Client: What surface does my nanobody cover on its target, a CAP domain-containing protein?

Target sequence: MNEERADHGEGQLSFDTELRDVARDHSADMAERDYFAHDDPEGNDFSDRYADAGYRCSVNGYTGGENLAQTWYDRPVETDSGTVEHDTERELADGLVDQWMNSPGHRDNLLGSQWENEGIGVYVTDDGKVYATQNFC

Starting nanobody: QVQLVESGGGLVQAGGSLRLSCAASGSVISDGFAGWYRQAPGKQRELVAAIANGNIRYYADSVKGRFTLSRDNAKNTVYLQMNSLKPEDTAVYYCNVELSTNYWGQGTQVTVSS

The predicted pose of the binder on its target:
């Protein structure tokens, strides 16, 4: 991810394990309760999840940000650039970044000059379906 | 409040083609997961094909190369083009969309005769 930000003249982000843990919990919840949305079924968004974890985010006038994605692990998937298979955590993480960069709204979040920290949390179901969340602060 | 309406099923001979449609109302599905499942009598429902954000597409091995999934965001509709149909493809096909909750269509029967 930081390589993509550098290519577009943006500063580097610090990987934040607390943001990763928040992101992983949301990904797991989406998989366990069969939904895909920023708001959980109770109406809680990323800022509510930050607060529940005791994570304080106030950066350049923002309280945080979030990207979501779905894909498959250990299974071939077709992309606009061809067929790929993500067989390691590194390959999956790289693939998710590429997926977000190919979506204008997600790309804008990923390249945001306001951010200082990020975390990516994934949940892989038994069938290889992936729910992924990226949180920013 | 999201409703999914499947269409395009029917009876077809082996080697034939059908195109299933899943039209959504009540919410936009353009960035979400949309998939087709099928269930034959006495069998568990299985995922056949799915599309996720960023145009990521998955196909079960049994249909790879024969089925093509596409999404028309302007019509809020997902399509499953089924070519080279086999009797083993006979099932009720269900559209599934994952948004704020998990939505299912009513099912459309596909019957492939030998």
């Amino acid at each position: 991810m930081n390589e993509e930000r550098a290519d577009h003249g943006e500063g580097q982000l610090s990987f934040d394990t607390e943001l990763r843990d928040v992101a992983r919990d949301h990904s797991a919840d989406m998989a366990e309760r069969d939904y895909f949305a920023h708001d959980d079924p109770e109406g809680n968004d990323f800022s509510d999840r930050y607060a529940d974890a005791g994570y304080r985010c106030s950066v350049n006038g923002y309280t945080g940000g979030e990207n979501l994605a779905q894909t498959w692990y250990d299974r071939p998937v077709e992309t606009d650039s061809g067929t790929v298979e993500h067989d390691t955590e590194r390959e999956l993480a790289d693939g998710l970044v590429d997926q977000w960069m190919n979506s204008p709204g997600h790309r804008d979040n990923l390249l945001g000059s306001q951010w200082e920290n990020e975390g990516i949390g994934v949940y892989v179901t038994d069938d290889g379906k992936v729910y992924a969340t990226q949180n920013f602060c | 409040q999201v409703q999914l309406v499947e269409s395009g099923g029917g009876l077809v001979q082996a080697g034939g083609s059908l195109r299933l449609s899943c039209a959504a109302s009540g919410s936009v599905i353009s960035d979400g997961f949309a998939g087709w499942y099928r269930q034959a009598p006495g069998k568990q429902r299985e995922l056949v094909a799915a599309i996720a954000n960023g145009n990521i597409r998955y196909y079960a091995d049994s249909v790879k190369g024969r089925f093509t999934l596409s999404r028309d965001n302007a019509k809020n509709t997902v399509y499953l083009q089924m070519n080279s149909l086999k009797p083993e493809d006979t099932a009720v096909y269900y559209c599934n969309v994952e948004l704020s909750t998990n939505y299912w269509g009513q099912g459309t029967q596909v019957t492939v005769s030998s």

Consultant: It covers the target's strand around Gln70 and Trp72, the loops at Asp34–Ala37 and Arg75–Asp80, and the helix bearing Gln99. Numbering is sequential along each chain, rather than by an antibody scheme. All structures and binding outcomes here are computer predictions, not measurements.

Client: My first candidate has Gly32→Asn, Arg57→Leu and Asn102→Ile. On the target, Gly32 grazes Phe36, Arg57 grips Glu78 through Asp80, and the binder's Asn102 pairs backbones with Asp34. How does it fare?

Consultant: Predicted binding is greatly impaired, with no reliable pose. Leucine cannot keep arginine's salt bridge to target Asp80, a plausible cost, though any of the swaps could be responsible.

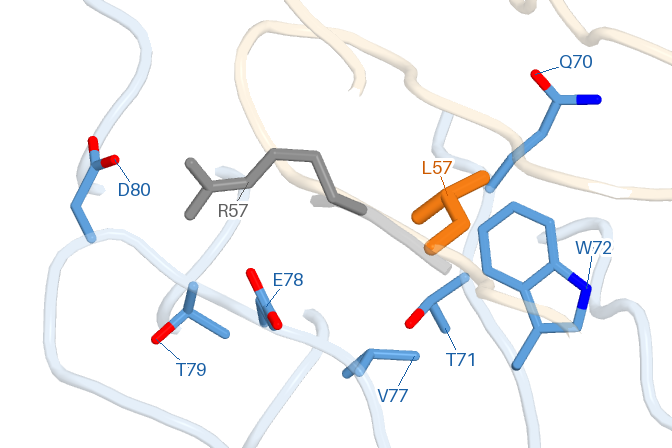
Arg57→Leu overlaid on the earlier pose near target Glu78, Thr79 and Asp80, with the old side chain gray, the new orange and target residues blue. The close-ups each come from a single predicted structure, whose polar contacts are dashed; the discussion ignores those that don't recur across predictions.

Client: Next come Tyr58→Trp, Leu99→Phe and Ser100→Gly. Tyr58 rests against target Trp72 and Arg75, Leu99 pairs backbones with target Phe36, and Ser100 brushes that loop. True or false: these favor binding.

Consultant: False; they are predicted to disfavor it strongly. No dependable pose emerges, so crowding by the larger rings is only a guess.

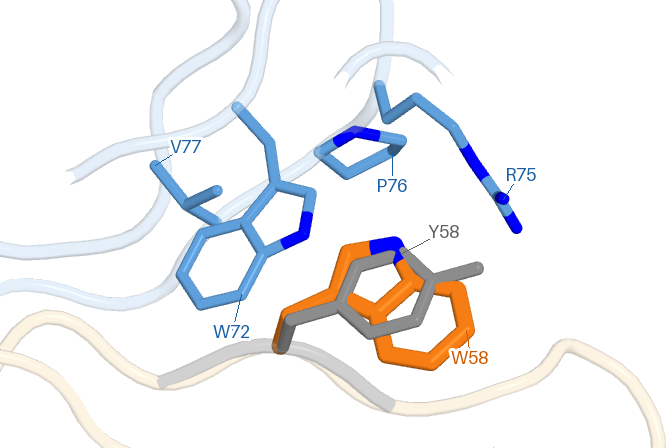
Tyr58→Trp beside target Trp72 and Arg75.

Client: Would ordering Asp31→Trp with Asn53→Gln give me a better binder? Asp31 skims target Phe36, while Asn53 hydrogen-bonds to target Leu68, Gln70 and Gln99.

Consultant: No, a roughly equivalent one is expected. Trp31 still only skims, and Gln53 loses those bonds, while binder Phe33 gains contacts with target Gln70 and Tyr131. Asparagine's network seems replaceable.

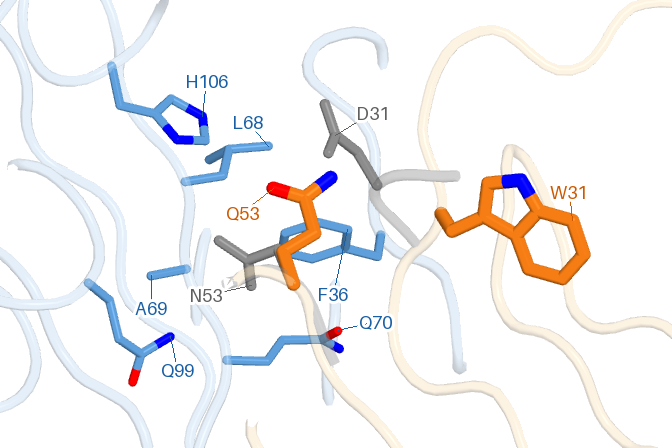
Asn53→Gln and Asp31→Trp with target Phe36, Leu68, Gln70 and Gln99.

Client: Characterise Phe33→Thr with Leu99→Ala. Phe33 lies against target Gln70, Trp72 and Lys129; Leu99 has its backbone bond to target Phe36.

Consultant: Modelled binding improves, making this the running best. Thr33 hydrogen-bonds to target Gln70, and Ala99 keeps the backbone bond. A small hydroxyl group may suit that polar spot, but the swaps share the credit.

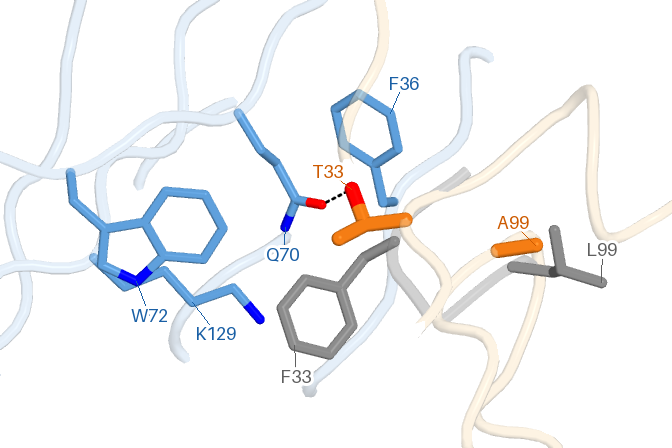
Phe33→Thr and Leu99→Ala with target Phe36, Gln70, Trp72 and Lys129.

Client: Now Ala52→Gln, Gly54→Thr and Tyr58→Arg. On the target, Ala52 touches Gln70, Gly54 grazes Asp80, Gln99 and Asn102, and Tyr58 meets Trp72 and Arg75. Is it true that these help?

Consultant: False; predicted binding falls sharply, and no trustworthy pose forms. Arg58 might repel target Arg75, or the enlarged residues at 52 and 54 might not fit.

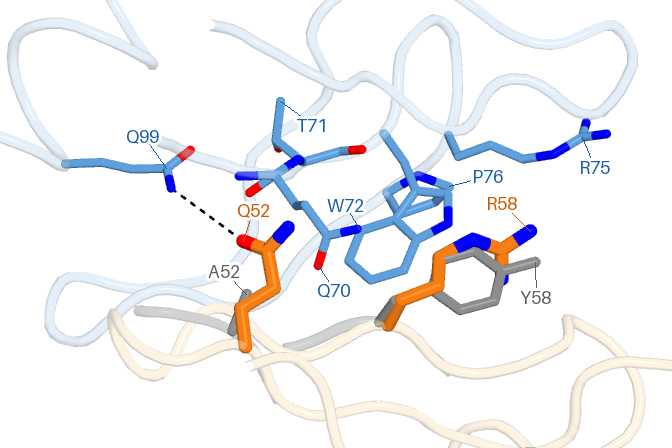
Tyr58→Arg and Ala52→Gln near target Gln70, Trp72 and Arg75.

Client: Should I order Ala50→Asn with Tyr58→Leu? Both current residues touch target Trp72, and Tyr58 also reaches target Arg75.

Consultant: Expect about the same binding as the running best. Both replacements keep those contacts, suggesting that position 58 can pack without a ring. Binder Thr33 and Ala52 gain contact with target Trp72, while binder Glu98 loses target Tyr35 and Tyr131.

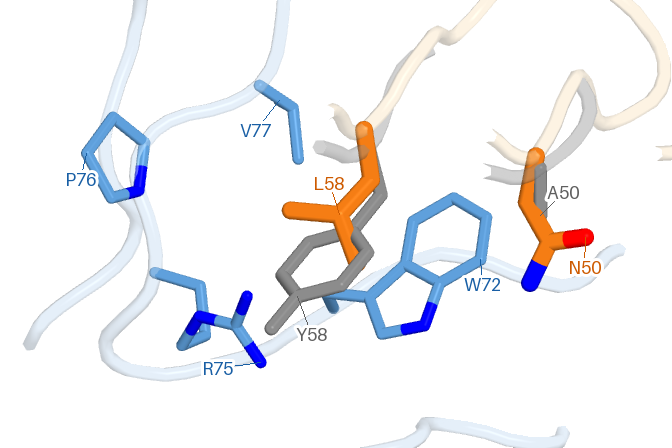
Tyr58→Leu and Ala50→Asn beside target Trp72 and Arg75.

Client: What about Asn53→Ile with Thr101→Arg? Asn53 now touches target His106 and bonds through its backbone to target Gln99; Thr101 has no lasting contact.

Consultant: Predicted binding improves, and both swaps join the running best. Ile53 keeps the backbone bond and nestles against target Ala69, Gln99 and His106. That nonpolar packing is the likelier cause, since Arg101 makes no stable contact, but neither swap appears alone.

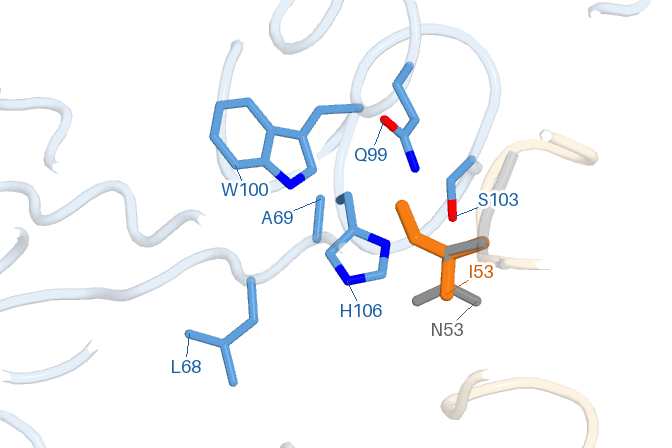
Asn53→Ile among target Ala69, Gln99 and His106.

Client: Take Ala50→Asn, Gly54→Ala and Tyr58→Leu. On the target, Ala50 touches Trp72, Gly54's backbone bonds to Asn102, and Tyr58 lies against Trp72 and Arg75, now hydrogen-bonding to the latter. True or false: this candidate favors binding.

Consultant: False; modelled binding is essentially unaffected. Asn50 and Leu58 preserve the packing, and Ala54 settles against target Gln99 and Asn102. Added packing may offset the lost hydrogen bonds.

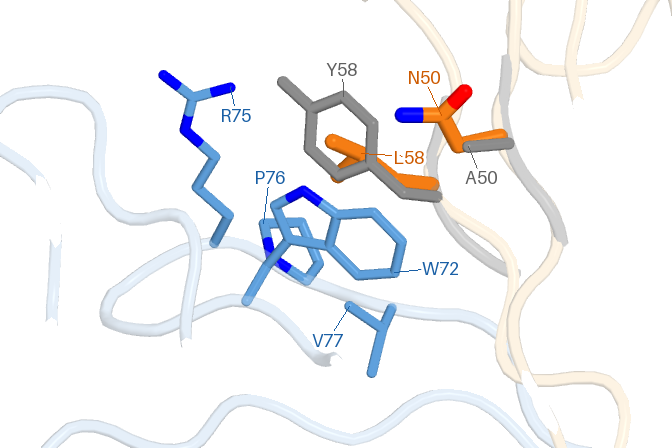
Tyr58→Leu and Ala50→Asn with target Trp72, Arg75, Pro76 and Val77.

Client: Would Gly54→Ser with Tyr58→Phe be a better order? Gly54 still bonds to target Asn102, and Tyr58 still holds target Trp72 and Arg75.

Consultant: No, a much worse binder is predicted. Phe58 keeps the packing without the hydrogen bond. Ser54 bonds to target Gln99, while binder Ile53 loses that residue and target Ala69. Serine may be displacing its neighbor, though its effect isn't isolated.

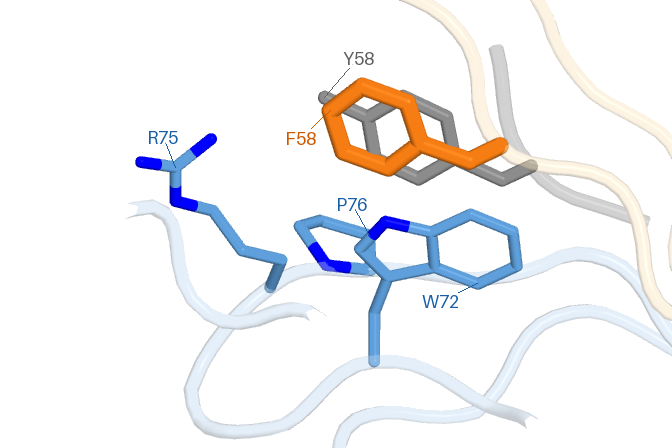
Tyr58→Phe beside target Trp72 and Arg75.

Client: Characterise Gly54→Tyr, Tyr58→Asp and Ala99→Gln. The originals contact target Asn102, the Trp72 and Arg75 pair, and Phe36, respectively.

Consultant: Computed binding is severely impaired. Tyr54 packs widely, including on target Ala69, Trp100 and His106, Asp58 forms a salt bridge with target Arg75, and binder Gln99 keeps its backbone bond. Yet Ile53 again loses target Ala69 and Gln99, so the new contacts may come at the expense of better ones.

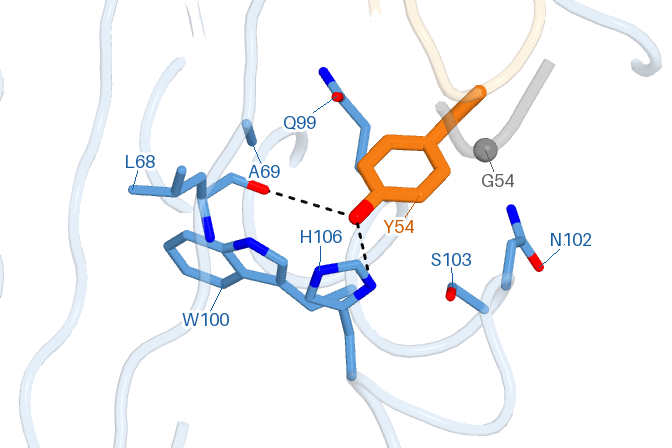
Gly54→Tyr among target Ala69, Gln99, Trp100 and His106.

Client: Consider Thr33→Asn and Ala99→Tyr, where Thr33 bonds to target Gln70 and Ala99 to target Phe36. True or false: they favor binding.

Consultant: False; the prediction is far worse. Asn33 still bonds to target Gln70, but Tyr99 only brushes target Phe36, whose backbone now pairs with binder Ser100. The bulky ring may shift this binder loop.

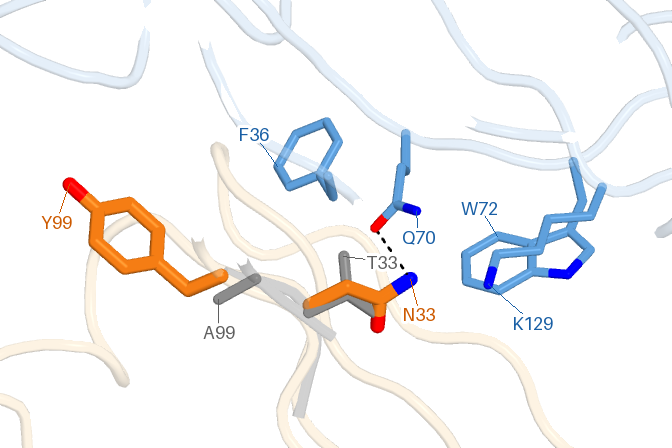
Thr33→Asn and Ala99→Tyr with target Phe36 and Gln70.

Client: Would ordering Gly54→Ala, Tyr58→Leu and Ala99→Met give me a better binder? On the target, Gly54 holds Asn102, Tyr58 holds Trp72 and Arg75, and Ala99 holds Phe36.

Consultant: Yes, a better one is predicted, and it becomes the running best. Ala54 packs against target Gln99 and Asn102, Leu58 against target Trp72 and Arg75, and Met99 keeps the backbone bond. The first two swaps made little difference alongside Asn50, so methionine or keeping Ala50 probably matters. The contacts don't show why.

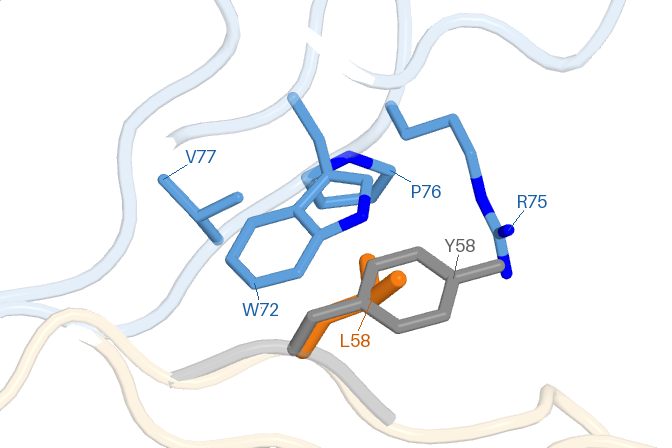
Tyr58→Leu beside target Trp72 and Arg75.

Client: How do Asp31→Asn, Thr33→Tyr and Arg57→Ser fare? On the target, Asp31 skims Phe36 and His106, Thr33 bonds to Gln70, and Arg57 grips Glu78 through Asp80.

Consultant: Predicted binding drops steeply, leaving no convincing pose. Serine cannot supply the salt bridge, and tyrosine puts a ring back at position 33; either could contribute.

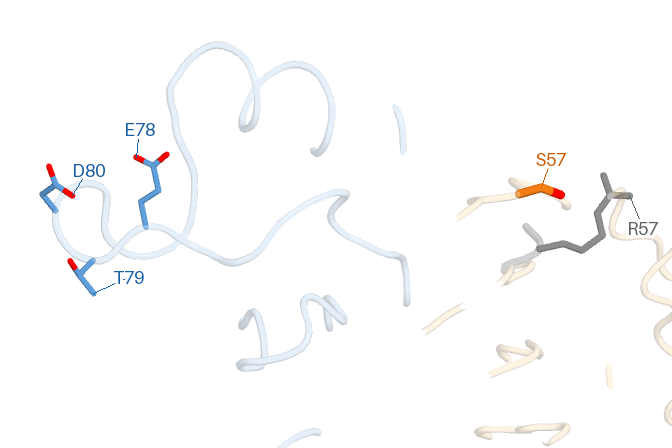
Arg57→Ser near target Glu78, Thr79 and Asp80.

Client: Try Ile56→His, Arg57→Val and Ser100→Asp. Ile56 sits among target Trp72, Val77, Thr79 and Gln99, Arg57 holds the target's acidic loop, and Ser100 grazes target Tyr35 through Ala37. True or false: these help.

Consultant: False; they are expected to weaken binding greatly. His56 hydrogen-bonds to target Thr71, Asp98 and Gln99 but leaves Trp72. Val57 keeps only the backbone pairing with target Glu78, and Asp100 remains peripheral. The lost nonpolar packing and salt bridge probably outweigh the new bonds.

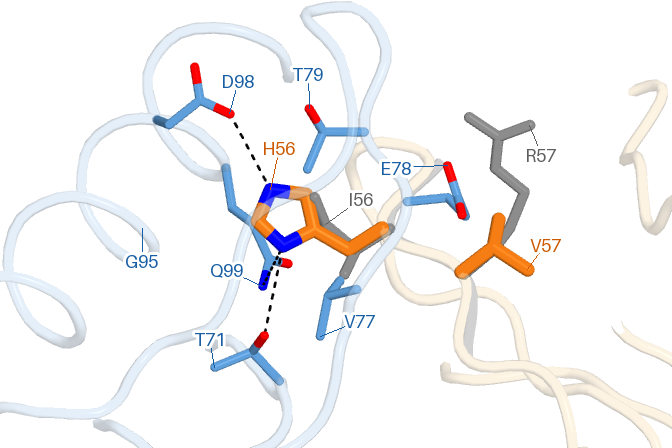
Ile56→His and Arg57→Val with target Thr71, Glu78, Asp98 and Gln99.

Client: Is Asp31→Glu with Asn55→Lys worth ordering? Asp31 lightly touches target Phe36 and His106, and Asn55 skims target Glu78 through Asp80.

Consultant: No, it is modelled as a much worse binder. Both replacements stay peripheral, and lysine forms no salt bridge despite the nearby acids. Binder Ile53 loses its bond to target Gln99, and Ala54 its contact with target Asn102, hinting at a disturbed loop.

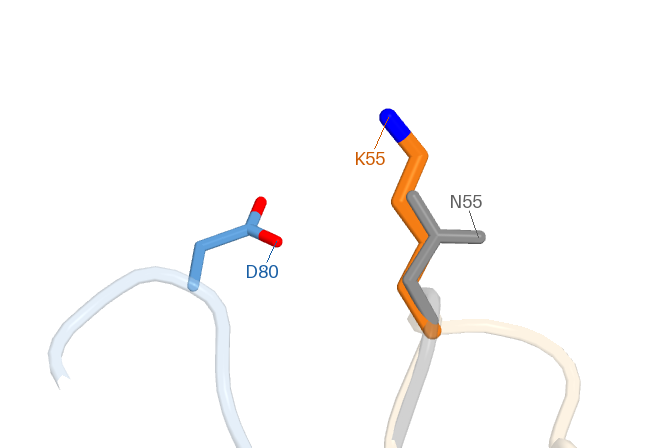
Asn55→Lys near target Asp80.

Client: Which design is best overall?

Consultant: The one carrying Phe33→Thr, Asn53→Ile, Gly54→Ala, Tyr58→Leu, Leu99→Met and Thr101→Arg. It is predicted to bind far better than the start, with a confidently modelled interface.

Final sequence: QVQLVESGGGLVQAGGSLRLSCAASGSVISDGTAGWYRQAPGKQRELVAAIAIANIRLYADSVKGRFTLSRDNAKNTVYLQMNSLKPEDTAVYYCNVEMSRNYWGQGTQVTVSS

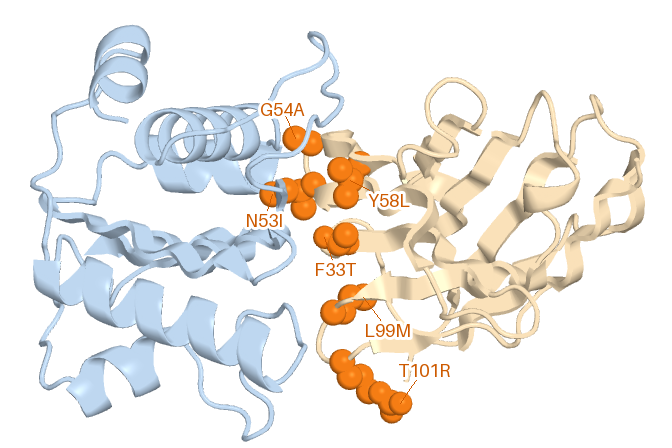
The whole final complex, with the target pale blue, the binder pale orange and the side chains that differ from the start as orange spheres.

Client: So what does this target want from a binder?

Consultant: The predictions favor compact nonpolar side chains around target Trp72, supplied by binder Ala50, Ala52, Ile56 and Leu58. They favor Ile53 against target Ala69, Gln99 and His106, with only glycine or alanine beside it at 54.

Polar anchors surround that core. Binder Thr33 bonds to target Gln70, and binder Arg57 pairs backbones with target Glu78 and forms a salt bridge with Asp80. Binder Glu98, never varied, engages target Gln70, Lys129 and Tyr131, while binder Asn102 holds target Asp34. Position 99 pairs backbones with target Phe36, with methionine in the best design.

The predictions argue against replacing Arg57, exceeding alanine's size at 54, placing charge at 58 or putting a ring at 99, although each warning rests on combined swaps. Above all, they disfavor gaining new contacts at the cost of the binder's existing hold on the target's helix and acidic loop.